Designing a minibinder for a Deinococcus DUF1990 protein

The target is a DUF1990 domain-containing protein from Deinococcus.

Target sequence: MTVYFSKPEAIALERHLETLKEAPLSFPSLEYAREHYHRDFVEFKVGQGDAAFKRAKVSLQAWSQFNLGWTFAVPQGRRLAVCINVLGLWVLAPHRMMDLRESPRYYRAVLGTLKGNPLSGVEVFEVSLSPFNEVMVRIESYAEPQGIYKLFGWWVRKLQLKVFQSFQARMTTSTVH

Starting minibinder: SAERILREFDAYAEERLAMSPEEAAQRARDSPAFRADLRRFKAQMEALGRLEELERRMRRVFRKHGVEFGLADLD

Here is the predicted structure of the unmutated complex.
Amino acid sequence: MTVYFSKPEAIALERHLETLKEAPLSFPSLEYAREHYHRDFVEFKVGQGDAAFKRAKVSLQAWSQFNLGWTFAVPQGRRLAVCINVLGLWVLAPHRMMDLRESPRYYRAVLGTLKGNPLSGVEVFEVSLSPFNEVMVRIESYAEPQGIYKLFGWWVRKLQLKVFQSFQARMTTSTVH
Amino acid sequence: SAERILREFDAYAEERLAMSPEEAAQRARDSPAFRADLRRFKAQMEALGRLEELERRMRRVFRKHGVEFGLADLD
């Protein structure tokens, strides 16, 4: 587990991700996580049409769901470092991209956790443009707290919900109009 | 036309069910957006009086992805 007393610089996070270059996922598989971990999801409309779809897709591709001020993300190749401010400390949550699928009307990215992450499991990010011209975002997780974070499970859940809600608000504001 | 709707349904379903059978089954049960889209395809074919054709296509595509699913499952 890695914690910083001040907001870490991107270079420090990239250096940490390099130490995880060969690290396996902190859980057995997507199917194991789906069967054994707590599931949460949110699904919401963010607009209509190709332009709204493209904007929503670009937002997910940039990991904007983690760029909330009290959270931020630094990518390096197929790994992603998410840092979360918890009571003045910056907690590092390292991830690896497990899967990416993209087509003209659909986008799906799957992140899996690496060792040191407060959670163990997966997050699935989707945006789709339906044949009926609606743009939908879906965020789904199968995760459980690790180590000392098991003692603060309710708090970890509150933080996760806050991320989902903050992203939902941002997406509806930026794609409406 | 019914043929265009069925082609669009096929492309849509193939795109959205391209996952493990377990994941596809779960999506079909609990995605409001996915189920709403399926209901809209149902309404289009019902308006043309050709709902049975959609039923056959739906069962075929879902079975290809390891899932038993038909129009009755949308209710």
């Amino acid at each position: 587990m890695t914690v910083y007393f001040s907001k870490p610089e991107a270079i420090a996070l990239e250096r940490h991700l390099e130490t995880l270059k060969e690290a396996p996922l902190s859980f057995p598989s997507l199917e194991y996580a789906r069967e054994h971990y707590h599931r949460d999801f949110v699904e919401f409309k963010v607009g209509q049409g190709d332009a709204a779809f493209k904007r929503a897709k670009v937002s997910l591709q940039a990991w904007s769901q983690f760029n909330l001020g009290w959270t931020f993300a630094v990518p390096q190749g197929r790994r992603l470092a998410v840092c979360i401010n918890v009571l003045g400390l910056w907690v590092l949550a390292p991830h690896r991209m497990m899967d990416l699928r993209e087509s003209p009307r659909y986008y799906r990215a799957v992140l899996g956790t690496l060792k040191g992450n407060p959670l163990s499991g997966v997050e699935v990010f989707e945006v789709s443009l339906s044949p009926f011209n609606e743009v939908m975002v879906r965020i789904e997780s199968y995760a459980e707290p690790q180590g000392i974070y098991k003692l603060f499970g309710w708090w970890v859940r509150k933080l996760q919900l806050k991320v989902f809600q903050s992203f939902q608000a941002r997406m509806t504001t930026s794609t409406v109009h | 036309s019914a043929e265009r709707i069925l082609r669009e349904f096929d492309a849509y379903a193939e795109e959205r069910l391209a996952m493990s059978p377990e994941e596809a089954a779960q999506r079909a049960r609990d995605s409001p957006a996915f189920r709403a889209d399926l209901r809209r395809f149902k309404a289009q074919m019902e308006a043309l009086g050709r709902l049975e054709e959609l039923e056959r296509r739906m069962r075929r595509v879902f079975r290809k992805h390891g899932v038993e699913f038909g129009l009755a499952d949308l209710d």

Every structure and binding outcome here comes from prediction rather than experiment.

1. Problem: What do Y12G, E15S, P32L and D37E do to the starting binder?

Solution: Predicted binding is much weaker, and the variant cannot be placed reliably. In the original, helix 1 rests Y12 on target P131, while E15 hydrogen-bonds to target R101 and S103. In helix 3, D37 meets target F132 and P32 hardly contributes. Trimming helix 1 may remove support, but no swap is isolated. The start remains the working design.

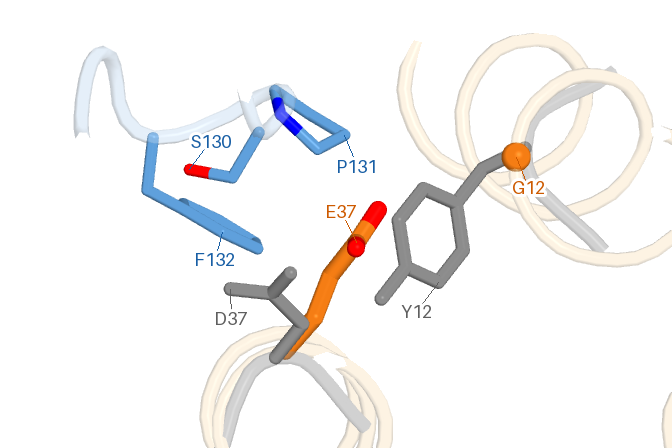
D37E and Y12G near target S130, P131 and F132, with the variant overlaid on the earlier pose (old side chains gray, new ones orange, target residues blue). Throughout, dashed lines are the polar contacts of just the one model drawn; some don't hold up in repeat predictions, and the text doesn't count them.

2. Problem: How does D30Y, in helix 2, fare?

Solution: This variant is predicted to bind far more weakly and is dropped. D30 forms salt bridges with target R39 and R138, whereas tyrosine only grazes R138. A neutral ring probably cannot replace an acid between these arginines.

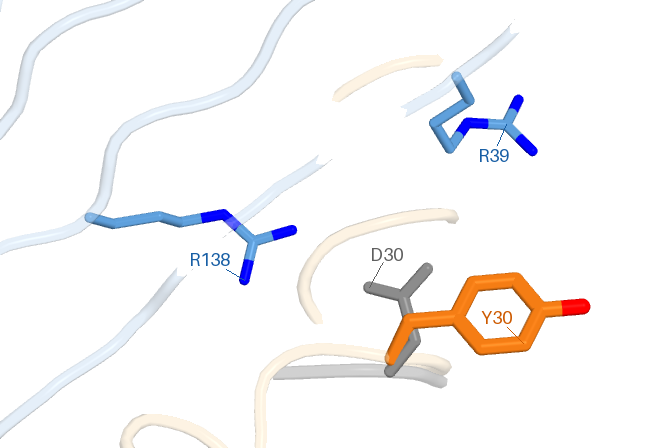
D30Y with target R39 and R138.

3. Problem: What comes of reversing a helix 2 charge with R27E?

Solution: Predicted binding weakens, so R27 stays. The arginine pairs with target E126 but lies near target R108 and R138. Glutamate gains a salt bridge to R138 while facing the like charge of E126, and binder D30 loses its bridge to target R39. This mixed-charge patch seems to trade one repulsion for another.

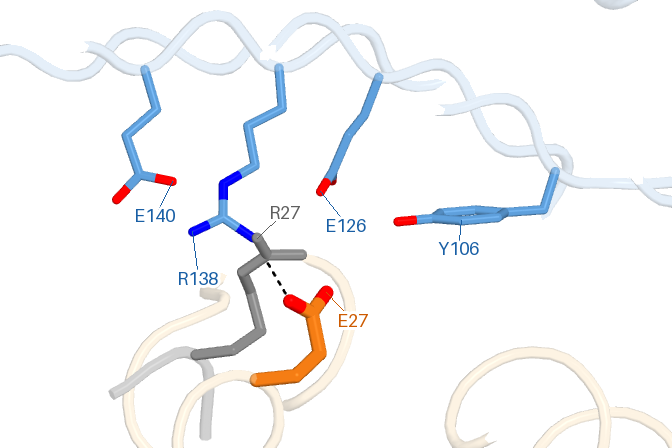
R27E with target Y106, E126, R138 and E140.

4. Problem: What happens with Q26R, R27Y, F62M and G70S?

Solution: The variant is predicted to bind more weakly and is set aside. In helix 2, Q26 hydrogen-bonds to target R34 and Y142; arginine loses both bonds and puts a positive charge beside R34. Y27 merely brushes target E126, the former salt-bridge partner. Binder positions 62 and 70 make no lasting target contact either way, so helix 2 is the likelier cause.

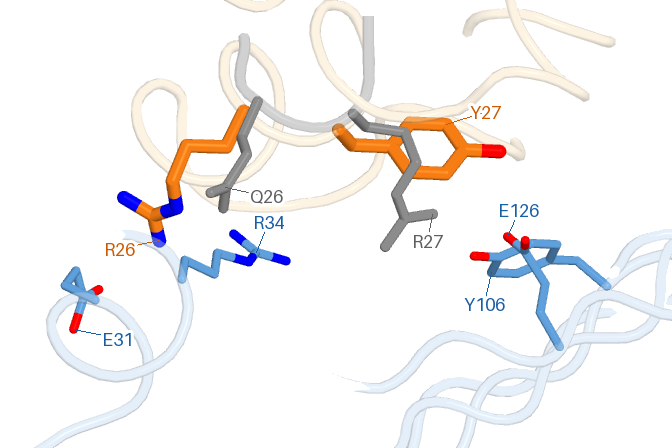
Q26R and R27Y with target E31, R34, Y106 and E126, the old binder overlaid on the new pose.

5. Problem: How do E8D, S20P, E23W and S31D play out?

Solution: Predicted binding is stronger, and all four enter the working design. In helix 2, W23 gives up a salt bridge to target R108 but lies against target R34, V124 and Y142. Loop residue D31 trades a hydrogen bond with target E43 for a salt bridge to target R138, which binder D30 releases. D8 and P20 make no lasting contact. The broad ring and new charge pair are plausible contributors, though neither is tested alone here.

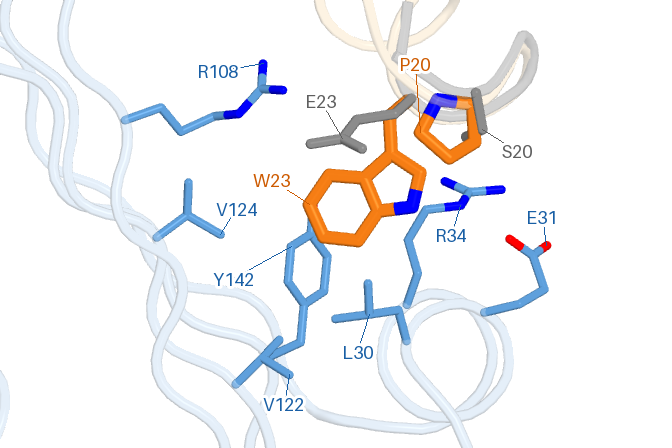
E23W and S20P with target L30, E31, R34, R108, V122, V124 and Y142.

6. Problem: What does R16Y do in helix 1?

Solution: It is predicted to bind more tightly, and Y16 joins the working design. R16 leans on target Y106; the tyrosine instead lies against target R138 and makes a backbone hydrogen bond to target R108. Binder W23 also gains a hydrogen bond to target E140. A neutral aromatic likely suits these arginine-rich surroundings better than another positive charge.

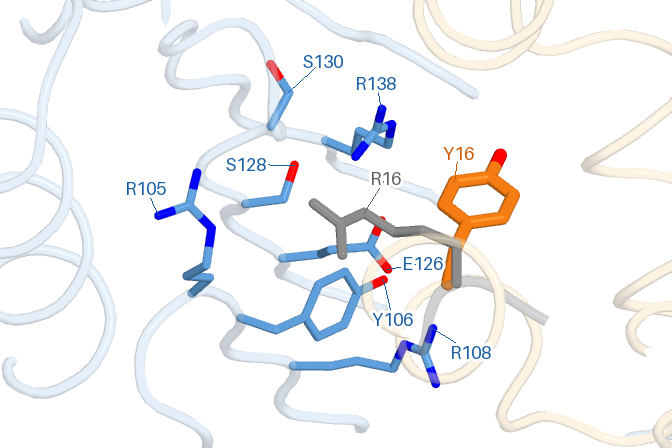
R16Y with target R105, Y106, R108, E126, S128, S130 and R138.

7. Problem: Where do E15V, P20L, D30Y and F41L lead?

Solution: Predicted binding falls sharply, with no dependable pose, and the swaps are discarded. Valine cannot make E15's side-chain hydrogen bond to target S103, and leucine shrinks the helix 3 residue covering target P131 and F132. Binder P20 is peripheral. D30Y removes the acid facing target R39 and was costly alone, so it may explain much of the loss.

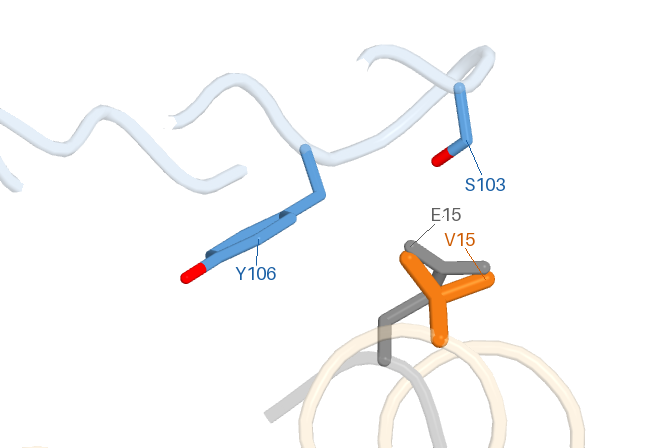
E15V with target S103 and Y106.

8. Problem: What is the effect of D31A, in the loop after helix 2?

Solution: Binding is predicted to be much weaker, so D31 stays. Aspartate touches target F41 and forms a salt bridge with target R138; alanine only skims target E43. Binder Y16, W23 and Q26 also lose hydrogen bonds, suggesting that D31 helps seat the wider interface.

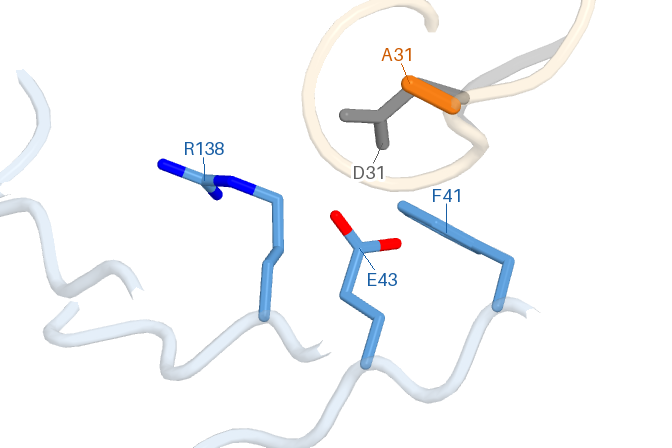
D31A with target F41, E43 and R138.

9. Problem: What do W23E, Q26E, R27Y and D31S yield?

Solution: The variant is predicted to bind far more weakly, has no trustworthy pose and is dropped. It removes W23's ring from target L30, R34 and V124, and the charges that let R27 pair with target E126 and E140 and D31 with target R138. It also turns Q26, a hydrogen-bond partner of target R34 and Y142, acidic. Any of these could matter.

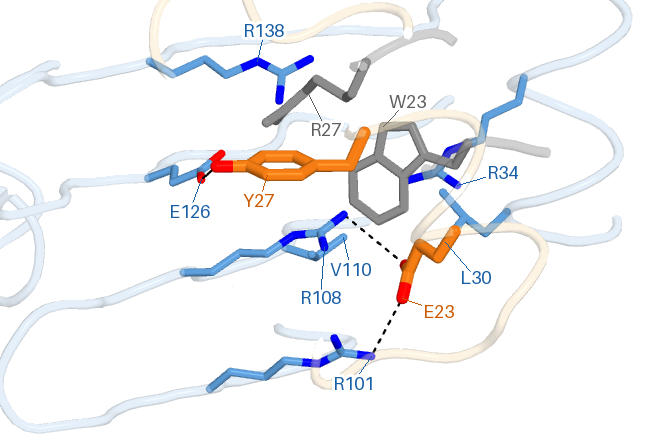
W23E and R27Y with target L30, R34, R101, R108, V110, E126 and R138.

10. Problem: How does the binder respond to W23Y, D31I, R40V and F41M?

Solution: Predicted binding is far weaker and the placement uncertain, so the working design stands. Position 23 stays aromatic but shrinks, and isoleucine cannot form D31's salt bridge. In helix 3, valine cannot pair with target E134 as R40 does, and methionine replaces the ring against target P131 and F132. Tyrosine's own effect cannot be separated out.

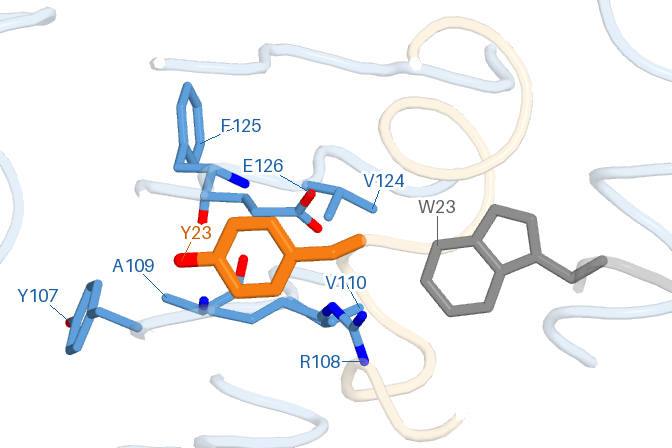
W23Y with target Y107, R108, A109, V110, V124, F125 and E126, the variant overlaid on the earlier pose.

11. Problem: What follows from E22Q, D30Q, D31R and A33V?

Solution: Much weaker predicted binding, without a settled pose; none is kept. Q22 removes a like charge near target E35, but the binder also loses the acids paired with target R39 and R138, and R31 would probably repel the latter. Valine adds bulk where A33 meets target E43 and M136.

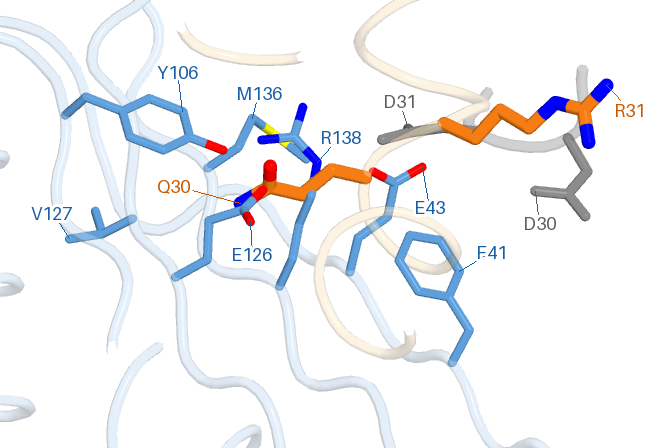
D31R and D30Q with target F41, E43, Y106, E126, V127, M136 and R138, the variant overlaid on the earlier pose.

12. Problem: What about E15I, R27I, D31H and A33E?

Solution: This set is predicted to bind much more weakly, gives no reliable pose and is left behind. The isoleucines cannot supply E15's hydrogen bond to target S103 or R27's salt bridges. Histidine removes the acid facing target R138, while E33 would add one near target E43. Poorer charge matching is a reasonable guess.

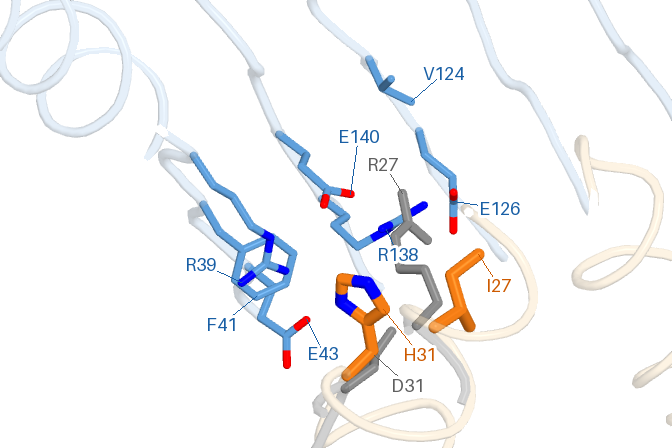
D31H and R27I with target R39, F41, E43, V124, E126, R138 and E140.

13. Problem: What does lengthening the loop acid with D31E do?

Solution: Predicted binding is much weaker, and aspartate remains. Glutamate keeps the salt bridge to target R138 and the contact with target F41, but now lies near target E140 as well as E43. Binder W23 loses its hydrogen bond to E140, and Y16 its backbone bond to target R108. Length appears to matter alongside charge.

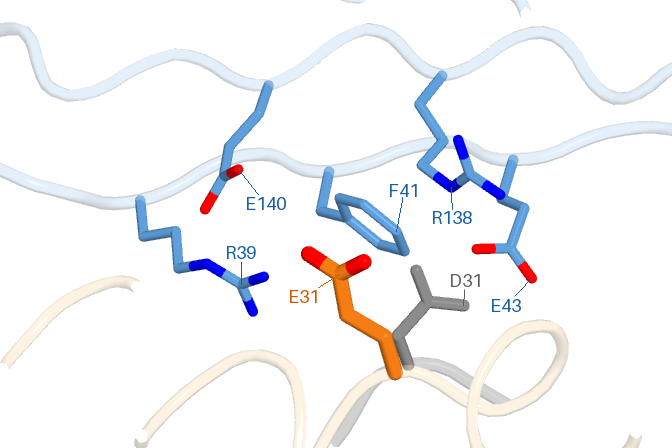
D31E with target R39, F41, E43, R138 and E140.

14. Problem: How do Y16L, D30E, D37I and R40E compare with the working design?

Solution: The variant is predicted to bind more weakly and is not carried forward. L16 touches target Y106 instead of R108 and R138. E40 stays against target F132 but loses the salt bridge to target E134. Meanwhile E30 preserves the bridge to target R39, and I37 meets target S130 and F132. The losses at binder positions 16 and 40 are the likelier causes.

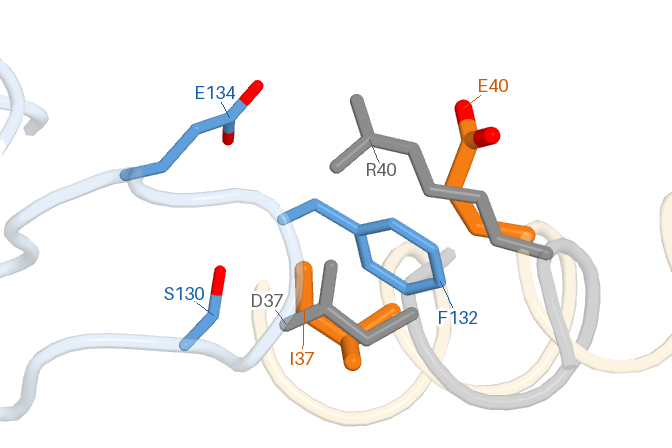
D37I and R40E with target S130, F132 and E134.

15. Problem: What results from E15D, W23N, P32D and F41L?

Solution: Predicted binding drops steeply, no pose is dependable, and the working design is unchanged. D15 may fall short of target S103, and D32 adds an acid near target E43. Replacing binder W23 and F41 takes rings away from two separate patches, around target V124 and F132, which could loosen both.

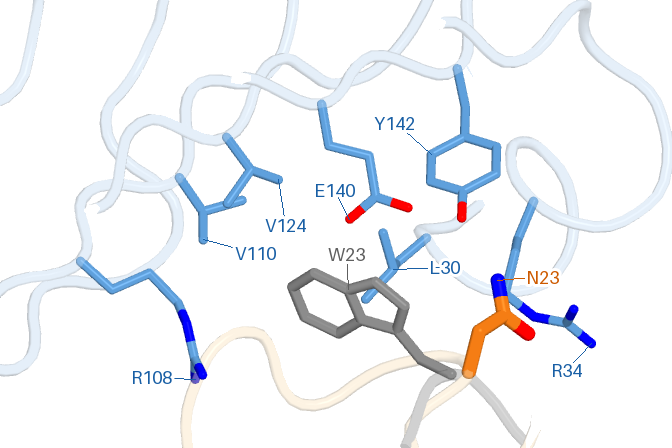
W23N with target L30, R34, R108, V110, V124, E140 and Y142, the variant overlaid on the earlier pose.

16. Problem: What do Y16F, D37A, F41S and Q44M bring?

Solution: The variant is predicted to bind far more weakly, cannot be positioned with confidence and is dropped. F16 retains a ring but lacks the hydroxyl. In helix 3, D37A and F41S shrink two side chains touching target F132, which Q44 only grazes. Losing that cover may be responsible, though Y16F is not isolated.

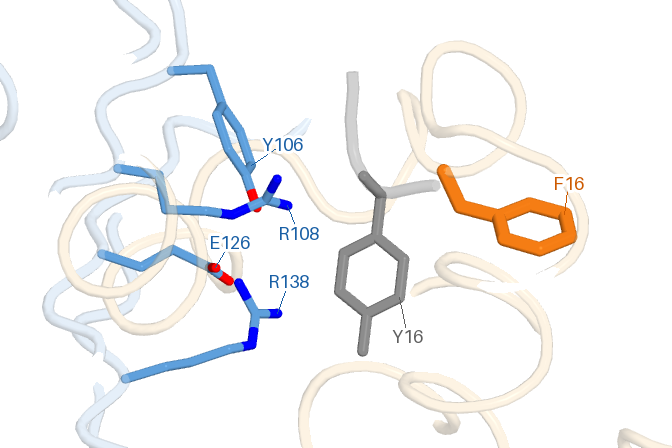
Y16F with target Y106, R108, E126 and R138, the variant overlaid on the earlier pose.

The best design overall is variant 6, carrying E8D, R16Y, S20P, E23W and S31D. Its predicted binding is much stronger than the start's, and its interface is modelled with confidence.

Final sequence: SAERILRDFDAYAEEYLAMPPEWAAQRARDDPAFRADLRRFKAQMEALGRLEELERRMRRVFRKHGVEFGLADLD

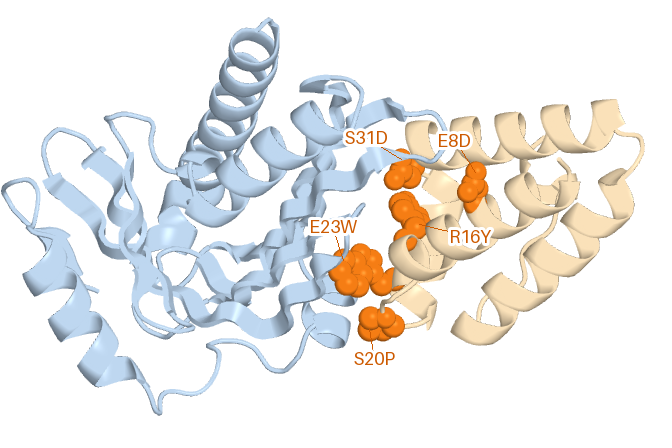
The final complex, with the target pale blue, the binder pale orange and side chains that differ from the start as orange spheres.

The predictions favor a binder that combines aromatic rings with carefully placed charges on this target's arginine-rich face. Single swaps give the clearest support: tyrosine at binder position 16 against target R138, an acid at 30 for target R39, a short aspartate at 31 for R138, and arginine at 27 for target E126.

With less direct evidence, they favor tryptophan at binder position 23 over target L30, R34 and V124, and hydrogen bonds from Q26 to target R34 and Y142 and from E15 to target S103. Around target P131 and F132, they favor keeping the binder's Y12 and F41 rings, with R40 paired to target E134.

The predictions argue against tyrosine at binder position 30, a reversed charge at 27, and either alanine or the longer glutamate at 31. Every variant that replaces binder E15, W23 or F41 also has much weaker predicted binding, though always alongside other swaps.